Sequence edits in a nanobody directed at a BsuPI domain protein

The target was the intracellular proteinase inhibitor BsuPI domain-containing protein of Haloprofundus marisrubri.

Target sequence: MCTSVAGCTSFGDSRTTTGQSARVTIVLENPSDTEQRYEIEVVWGEGNRSQFSGVLQPAASDVEMLATTGTAPESATFFVGAANSGQSGTWNPTDCPDYRVDAVIENGNPSFETTCQV

Starting nanobody (binder), numbered sequentially along the chain: QVQLVESGGGLVQAGGSLRLSCAASRSDLSIYFMGWYRQAPGKQRELVADINSFGSTVYADSVKGRFTIARDNAKNTAYLQMNSLKPEDTAVYYCNAKVIGDPVQELWGQGTQVTVSS

All structures, and the effects of each sequence change, were inferred by computation rather than measured.

Variant 1. With I100->K + D102->F, the binder was predicted to form its complex more readily than the starting sequence. In CDR3, I100 had rested against target E41 and F79. K100 kept the F79 contact and formed salt bridges with target E39 and E41, plausibly a better match for this acidic patch. F102 lay against target S88, as D102 had. The edits were not tested separately, and both were carried into the parent sequence.

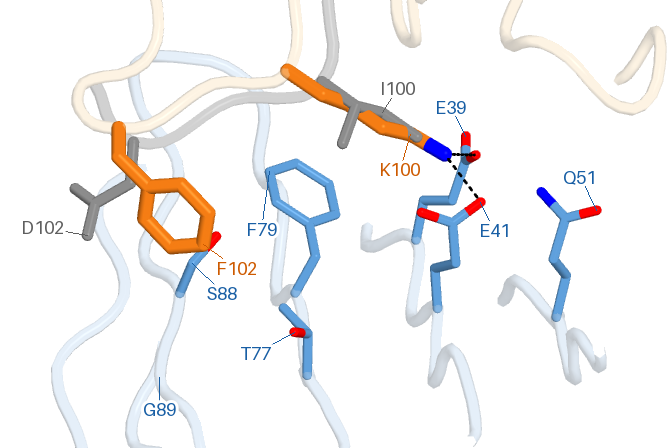
I100->K + D102->F near target E39, E41, F79 and S88, with old side chains gray, new ones orange and target residues blue. Dashes in these pictures mark polar contacts in a single prediction; some don't hold up in repeat predictions, and the text doesn't count them.

Variant 2. For F54->L, predicted binding was essentially unaffected. In CDR2, F54 had contacted target E39, Q51, F52 and S53. Leucine retained all but E39, while binder V104 lost contact with target F79. A smaller hydrophobic side chain apparently sufficed here, but the edit was not adopted.

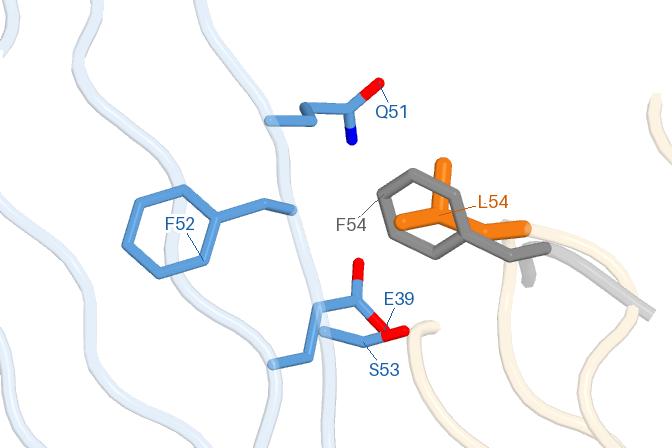
F54->L beside target E39, Q51, F52 and S53.

Variant 3. In the modelled complex, Y32->H + F54->R bound far less favorably than the parent sequence, and no reliable placement was found. Y32, in CDR1, had lain against target F79 and G81 and hydrogen-bonded to the backbone of S85 and G86. Histidine may have been too short to do both, or arginine may have suited the F54 site poorly. The pair was discarded.

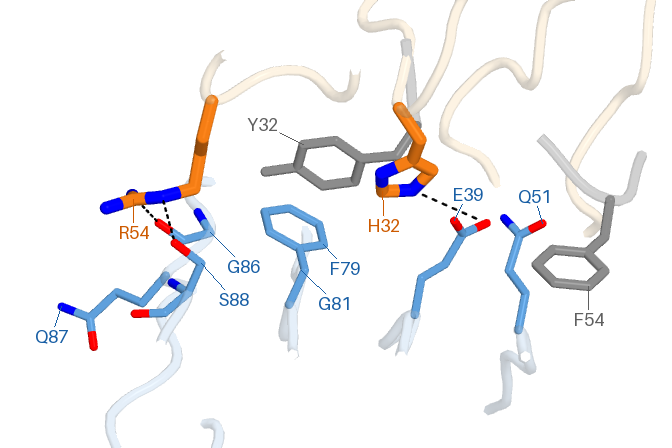
Y32->H + F54->R with target E39, Q51, F79, G81 and G86.

Variant 4. With N52->F, the predictions placed the binder above the parent sequence. N52, in CDR2, had only grazed target E39 and S53, whereas the new ring lay against target R37, Y38, A82 and A83. Binder F33 gave up its contacts with R37 and A82, and binder Y32 gained A82 while losing its bond to the G86 backbone. The ring probably filled space that asparagine had left underused. The edit was carried forward.

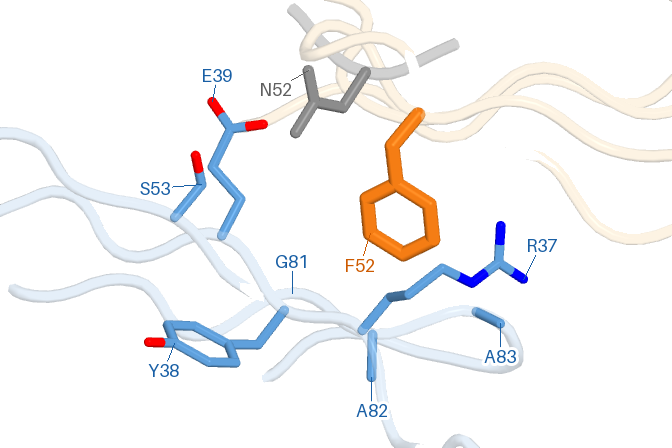
N52->F among target R37, Y38, A82 and A83.

Variant 5. After S56->F + G101->L, the complex was expected to form far less readily. S56, in CDR2, had sat against target R37 and made a backbone hydrogen bond to it, and G101, in CDR3, had lightly brushed target F79 and S88. The variant could not be positioned with confidence. Added bulk at either small residue might have been responsible, and neither edit was kept.

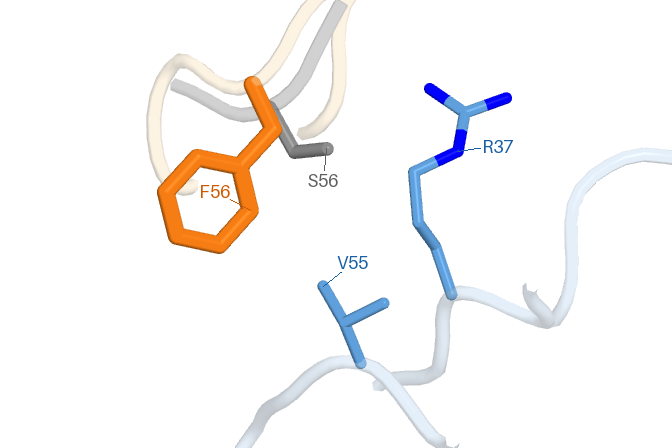
S56->F near target R37 and V55, with the variant laid onto the earlier design's pose.

Variant 6. Under G101->M + V104->Y, predicted binding suffered severely, and no dependable arrangement emerged. V104, in CDR3, had made compact contacts with target F79 and G86. Tyrosine may have crowded this site, although its effect could not be separated from that of the methionine replacing glycine. The parent sequence was retained.

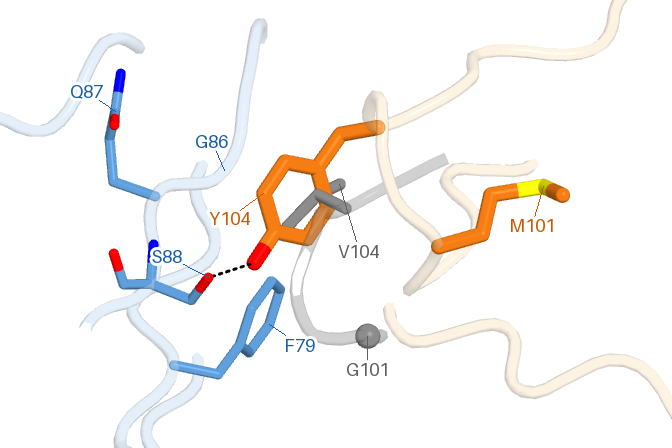
G101->M + V104->Y near target F79, G86, Q87 and S88.

Variant 7. In the model, F52->W bound about as favorably as the parent sequence. Tryptophan preserved the contacts with target R37, Y38, A82 and A83 and also reached E39. Elsewhere, gains at binder F54 and S56 came with losses of the Y32 contact with target A82 and the F33 contact with target A83. The site seemed to accept a larger aromatic ring without net benefit, and phenylalanine stayed.

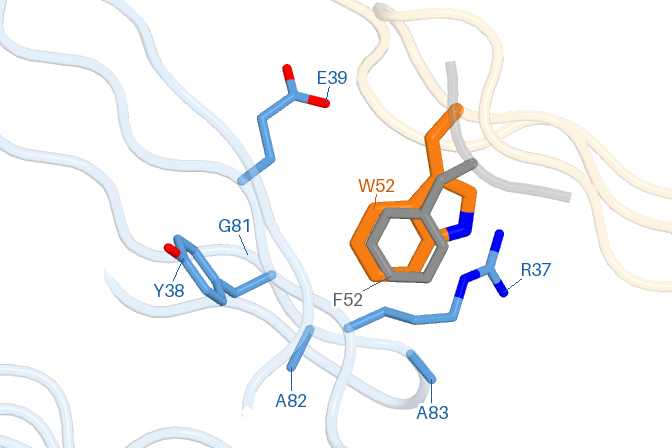
F52->W among target R37, Y38, E39, A82 and A83.

Variant 8. With S56->Q, the binder was predicted to fall far below the parent sequence. Glutamine lost the hold that serine had on target R37 and only skimmed target S53, G54 and V55. The binder shifted, and its F52 left target Y38, A82 and A83 as its F33 moved onto R37, Y38 and A82. This suggested that the original arrangement needed a small residue at position 56. The edit was rejected.

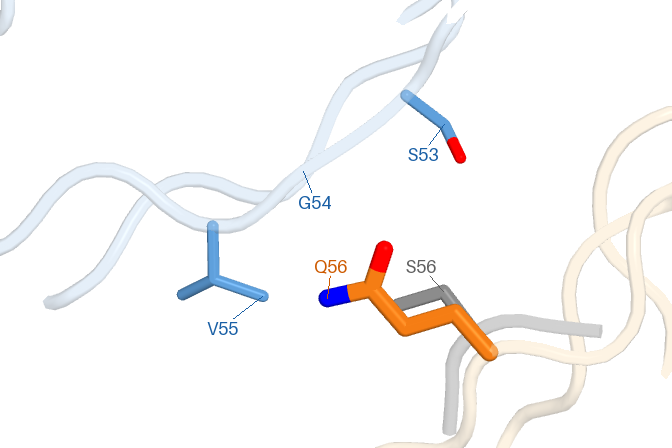
S56->Q near target S53, G54 and V55, with the old binder laid onto the new pose.

Variant 9. Following G101->V, the complex was predicted to form about as readily as before. The marginal contacts of glycine with target F79 and S88 gave way to no consistent contact at all. Valine was thus tolerated but apparently added nothing, so glycine remained.

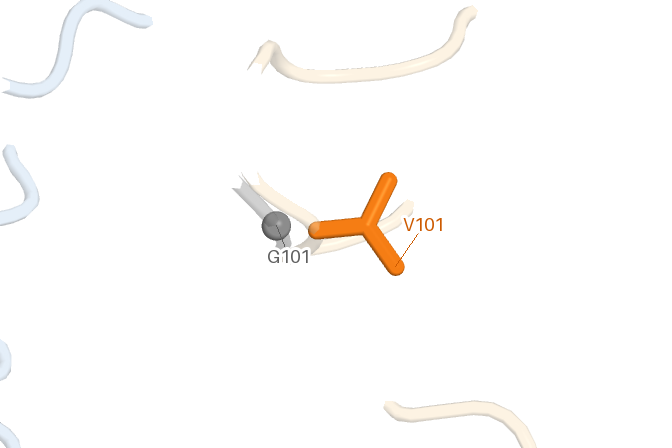
G101->V, with no target residue close enough to be drawn.

Variant 10. For K98->M, computed binding dropped sharply, leaving the binder's position uncertain. K98, in CDR3, had hydrogen-bonded to the backbone of target A83 and lain along N84 and S85. Methionine has a similar shape but no charged amino group, which pointed to the polar tip of lysine as the important feature. The edit was dropped.

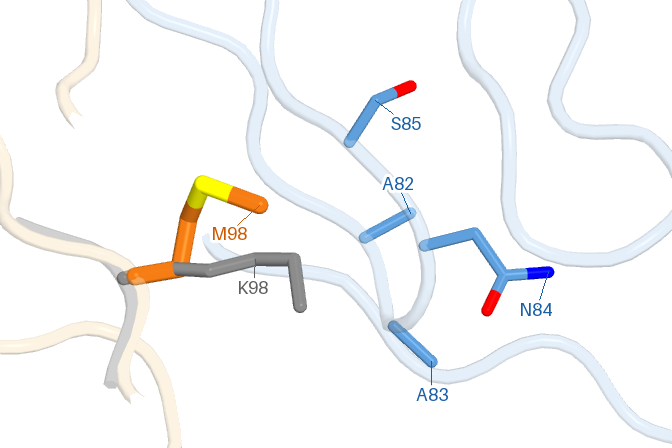
K98->M near target A83, N84 and S85, with the variant laid onto the earlier design's pose.

Variant 11. As modelled, Y32->Q bound far less favorably than the parent sequence and had no well-defined placement. Tyrosine had covered target F79, G81 and A82 while hydrogen-bonding to the backbone of A82 and S85. Glutamine can form hydrogen bonds but lacks the broad, rigid ring that probably allowed both roles at once. Y32 was retained.

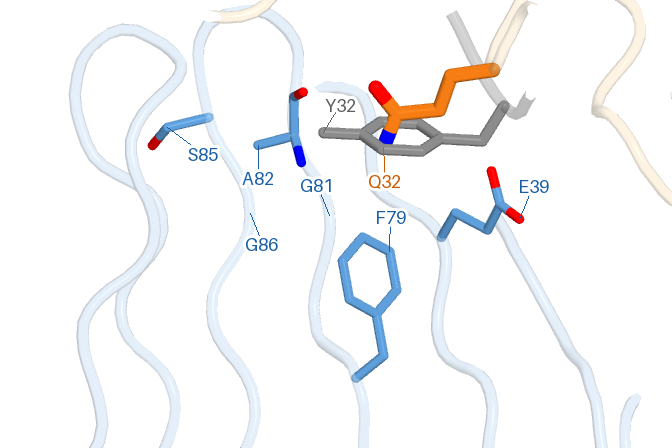
Y32->Q near target F79, G81, A82 and S85.

Variant 12. With F52->L + F102->Y, the prediction put the binder well below the parent sequence, by a large margin. L52 kept only target R37, losing Y38, A82 and A83. Binder Y32 also lost its interactions with A82, although it regained the bond to the G86 backbone. Y102 kept target S88 and added T77. The contacts made leucine the likelier cause, but the edits were not separated, and both were discarded.

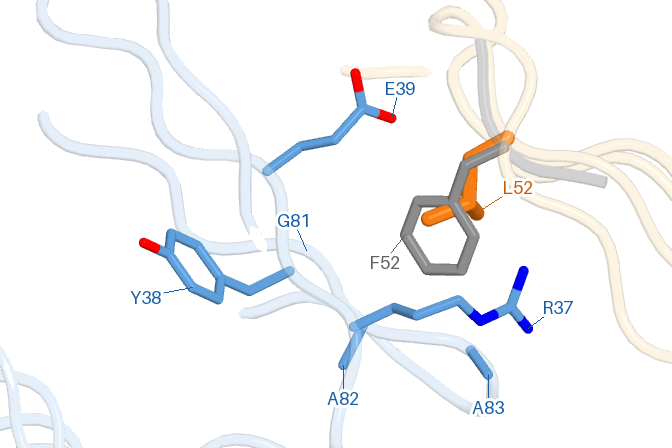
F52->L near target R37, Y38, A82 and A83.

Variant 13. After K98->T, complex formation was predicted to be much less favorable, and no trustworthy structure was obtained. Threonine has a hydroxyl group but was probably too short to reach the backbone of target A83 or to lie along N84 and S85. Together with the methionine result, this suggested a need for both length and a hydrogen-bond donor. K98 stayed.

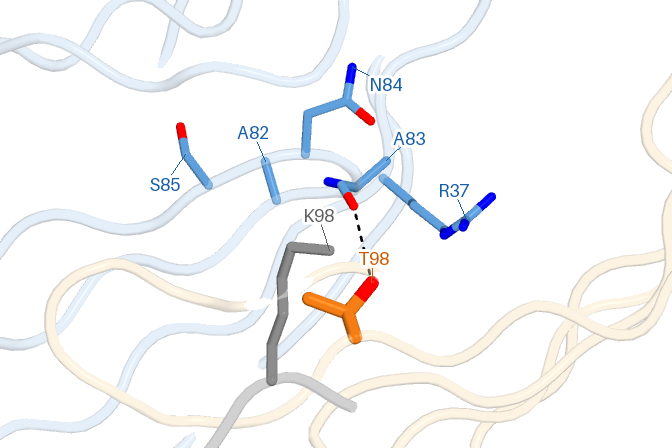
K98->T near target A82, A83, N84 and S85.

Variant 14. Under F52->H, predicted binding suffered greatly, and the binder could not be placed reliably. Histidine is aromatic, but smaller and more polar than phenylalanine or tryptophan. The surface formed by target R37, Y38, A82 and A83 therefore appeared to prefer a large, mostly nonpolar ring. The edit was not kept.

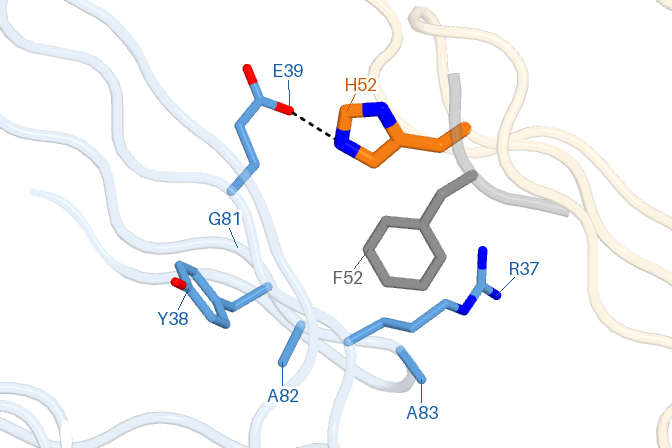
F52->H near target R37, Y38, A82 and A83.

Variant 15. In the computed complex, F54->L + G101->S bound about as favorably as the parent sequence. In this background, F54 had contacted only target S53 and G54. L54 reached target E39, Q51, F52 and S53, and the backbones of binder L54 and S53 both gained hydrogen bonds to E39. S101 made no lasting contact, and binder Y32 lost target A82. The added contacts brought no net gain, and the pair was not adopted.

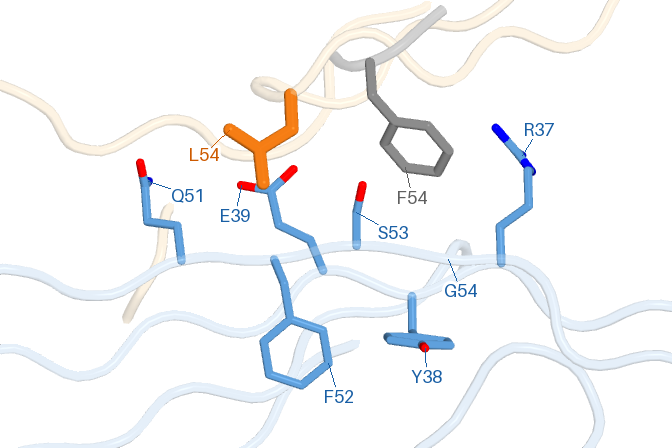
F54->L near target E39, Q51, F52, S53 and G54.

Variant 16. With D50->N, the binder was expected to rank far below the parent sequence. D50, in CDR2, had formed a salt bridge with target R37, which asparagine reduced to a hydrogen bond. Because the two side chains are almost the same size, the negative charge was most likely what mattered. D50 was retained.

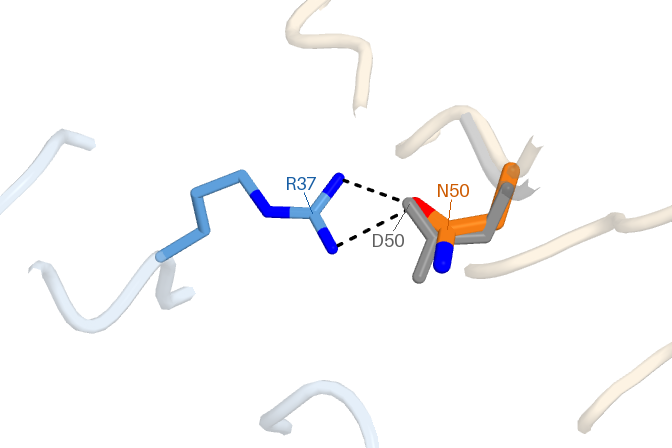
D50->N opposite target R37.

Variant 17. With F54->L alone, the complex was predicted to form more readily than with the parent sequence. Leucine again contacted target E39, Q51, F52 and S53, with backbone hydrogen bonds to E39 from binder positions 53 and 54. Binder F52 also reached E39, and binder Y32 traded contact with target A82 for a bond to the G86 backbone. The same edit had been neutral in variant 2, so its benefit appeared to depend on phenylalanine at binder position 52. Comparison with variant 15 suggested that G101->S had offset the gain there. L54 was carried forward.

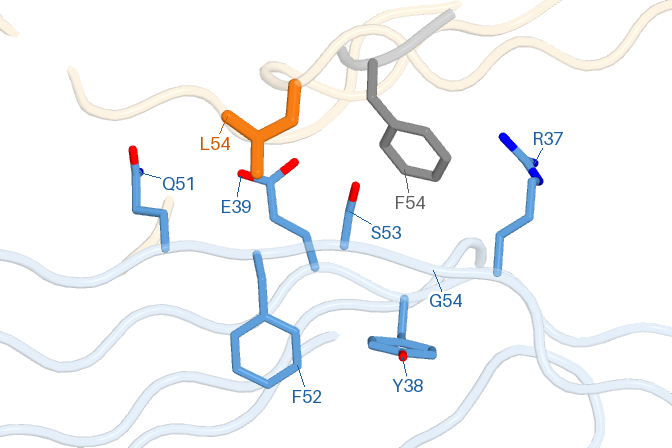
F54->L with target Y38, E39, Q51, F52 and S53.

Variant 18. For S53->K, predicted binding weakened. Binder S53, in CDR2, had hydrogen-bonded to target E39 through both backbone and side chain. Lysine kept only the backbone bond and formed no salt bridge, perhaps being too long for so close a partner. Binder K100 also lost its packing against target E41, and the bonds from binder Y32 to target G86 and binder G101 to target S88 disappeared. Serine was kept.

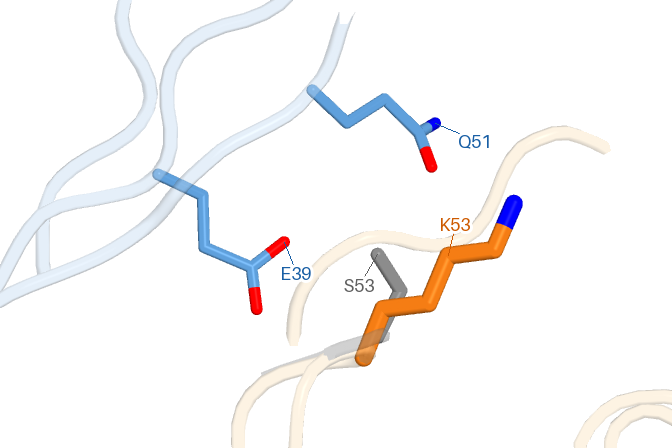
S53->K near target E39 and Q51.

Variant 19. In the model, V58->N bound more favorably than the parent sequence. Both valine and asparagine lay against target R37 from this CDR2 position, so the contacts did not explain the gain. A polar amide may simply have suited the charged surroundings better. The edit was carried forward.

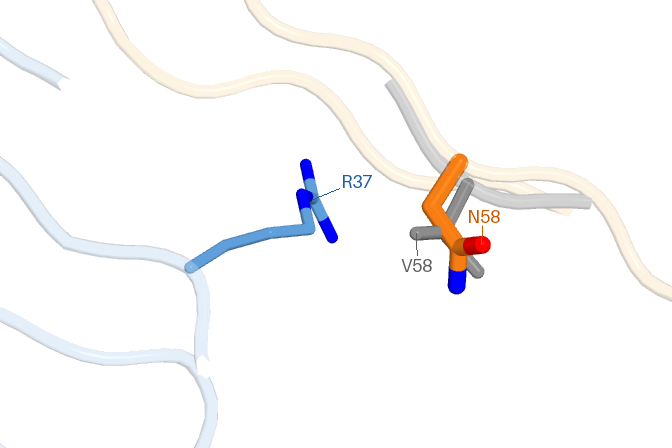
V58->N beside target R37.

Variant 19 was the best design overall, combining N52->F + F54->L + V58->N + I100->K + D102->F. It was predicted to bind far more favorably than the starting nanobody, with a confidently modelled interface.

Final sequence: QVQLVESGGGLVQAGGSLRLSCAASRSDLSIYFMGWYRQAPGKQRELVADIFSLGSTNYADSVKGRFTIARDNAKNTAYLQMNSLKPEDTAVYYCNAKVKGFPVQELWGQGTQVTVSS

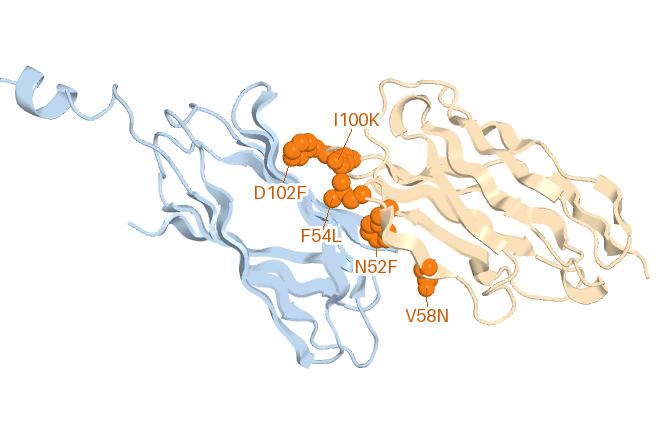
The final complex, with the target pale blue, the binder pale orange and the side chains that differ from the start as orange spheres.

Overall, the predictions favored a binder that matched the charges on the target's strands and covered the neighboring surface with aromatic rings. Around target R37, they favored an acidic D50, a small S56 and asparagine over valine at binder position 58. Binder position 52 needed a large hydrophobic ring, phenylalanine or tryptophan, spanning target R37, Y38, A82 and A83. Target E39 was best served by hydrogen bonds from binder S53 and the backbone of L54, whose side chain lay against target Q51, F52 and S53.

Across the rest of the site, the models favored binder Y32 over target F79 and G81, bonded to the nearby backbone, and the long donor K98 reaching the backbone of the target loop at A83. Binder K100, paired with target E41, and F102, against target T77 and S88 to T90, were supported only as a pair.

The predictions argued against neutralizing D50, lengthening S53 or S56, placing a small or polar residue at binder position 52, and giving up the ring of Y32 or the reach and charge of K98. No replacement of G101 helped, and bulk at V104 was disfavored only in combination with another edit.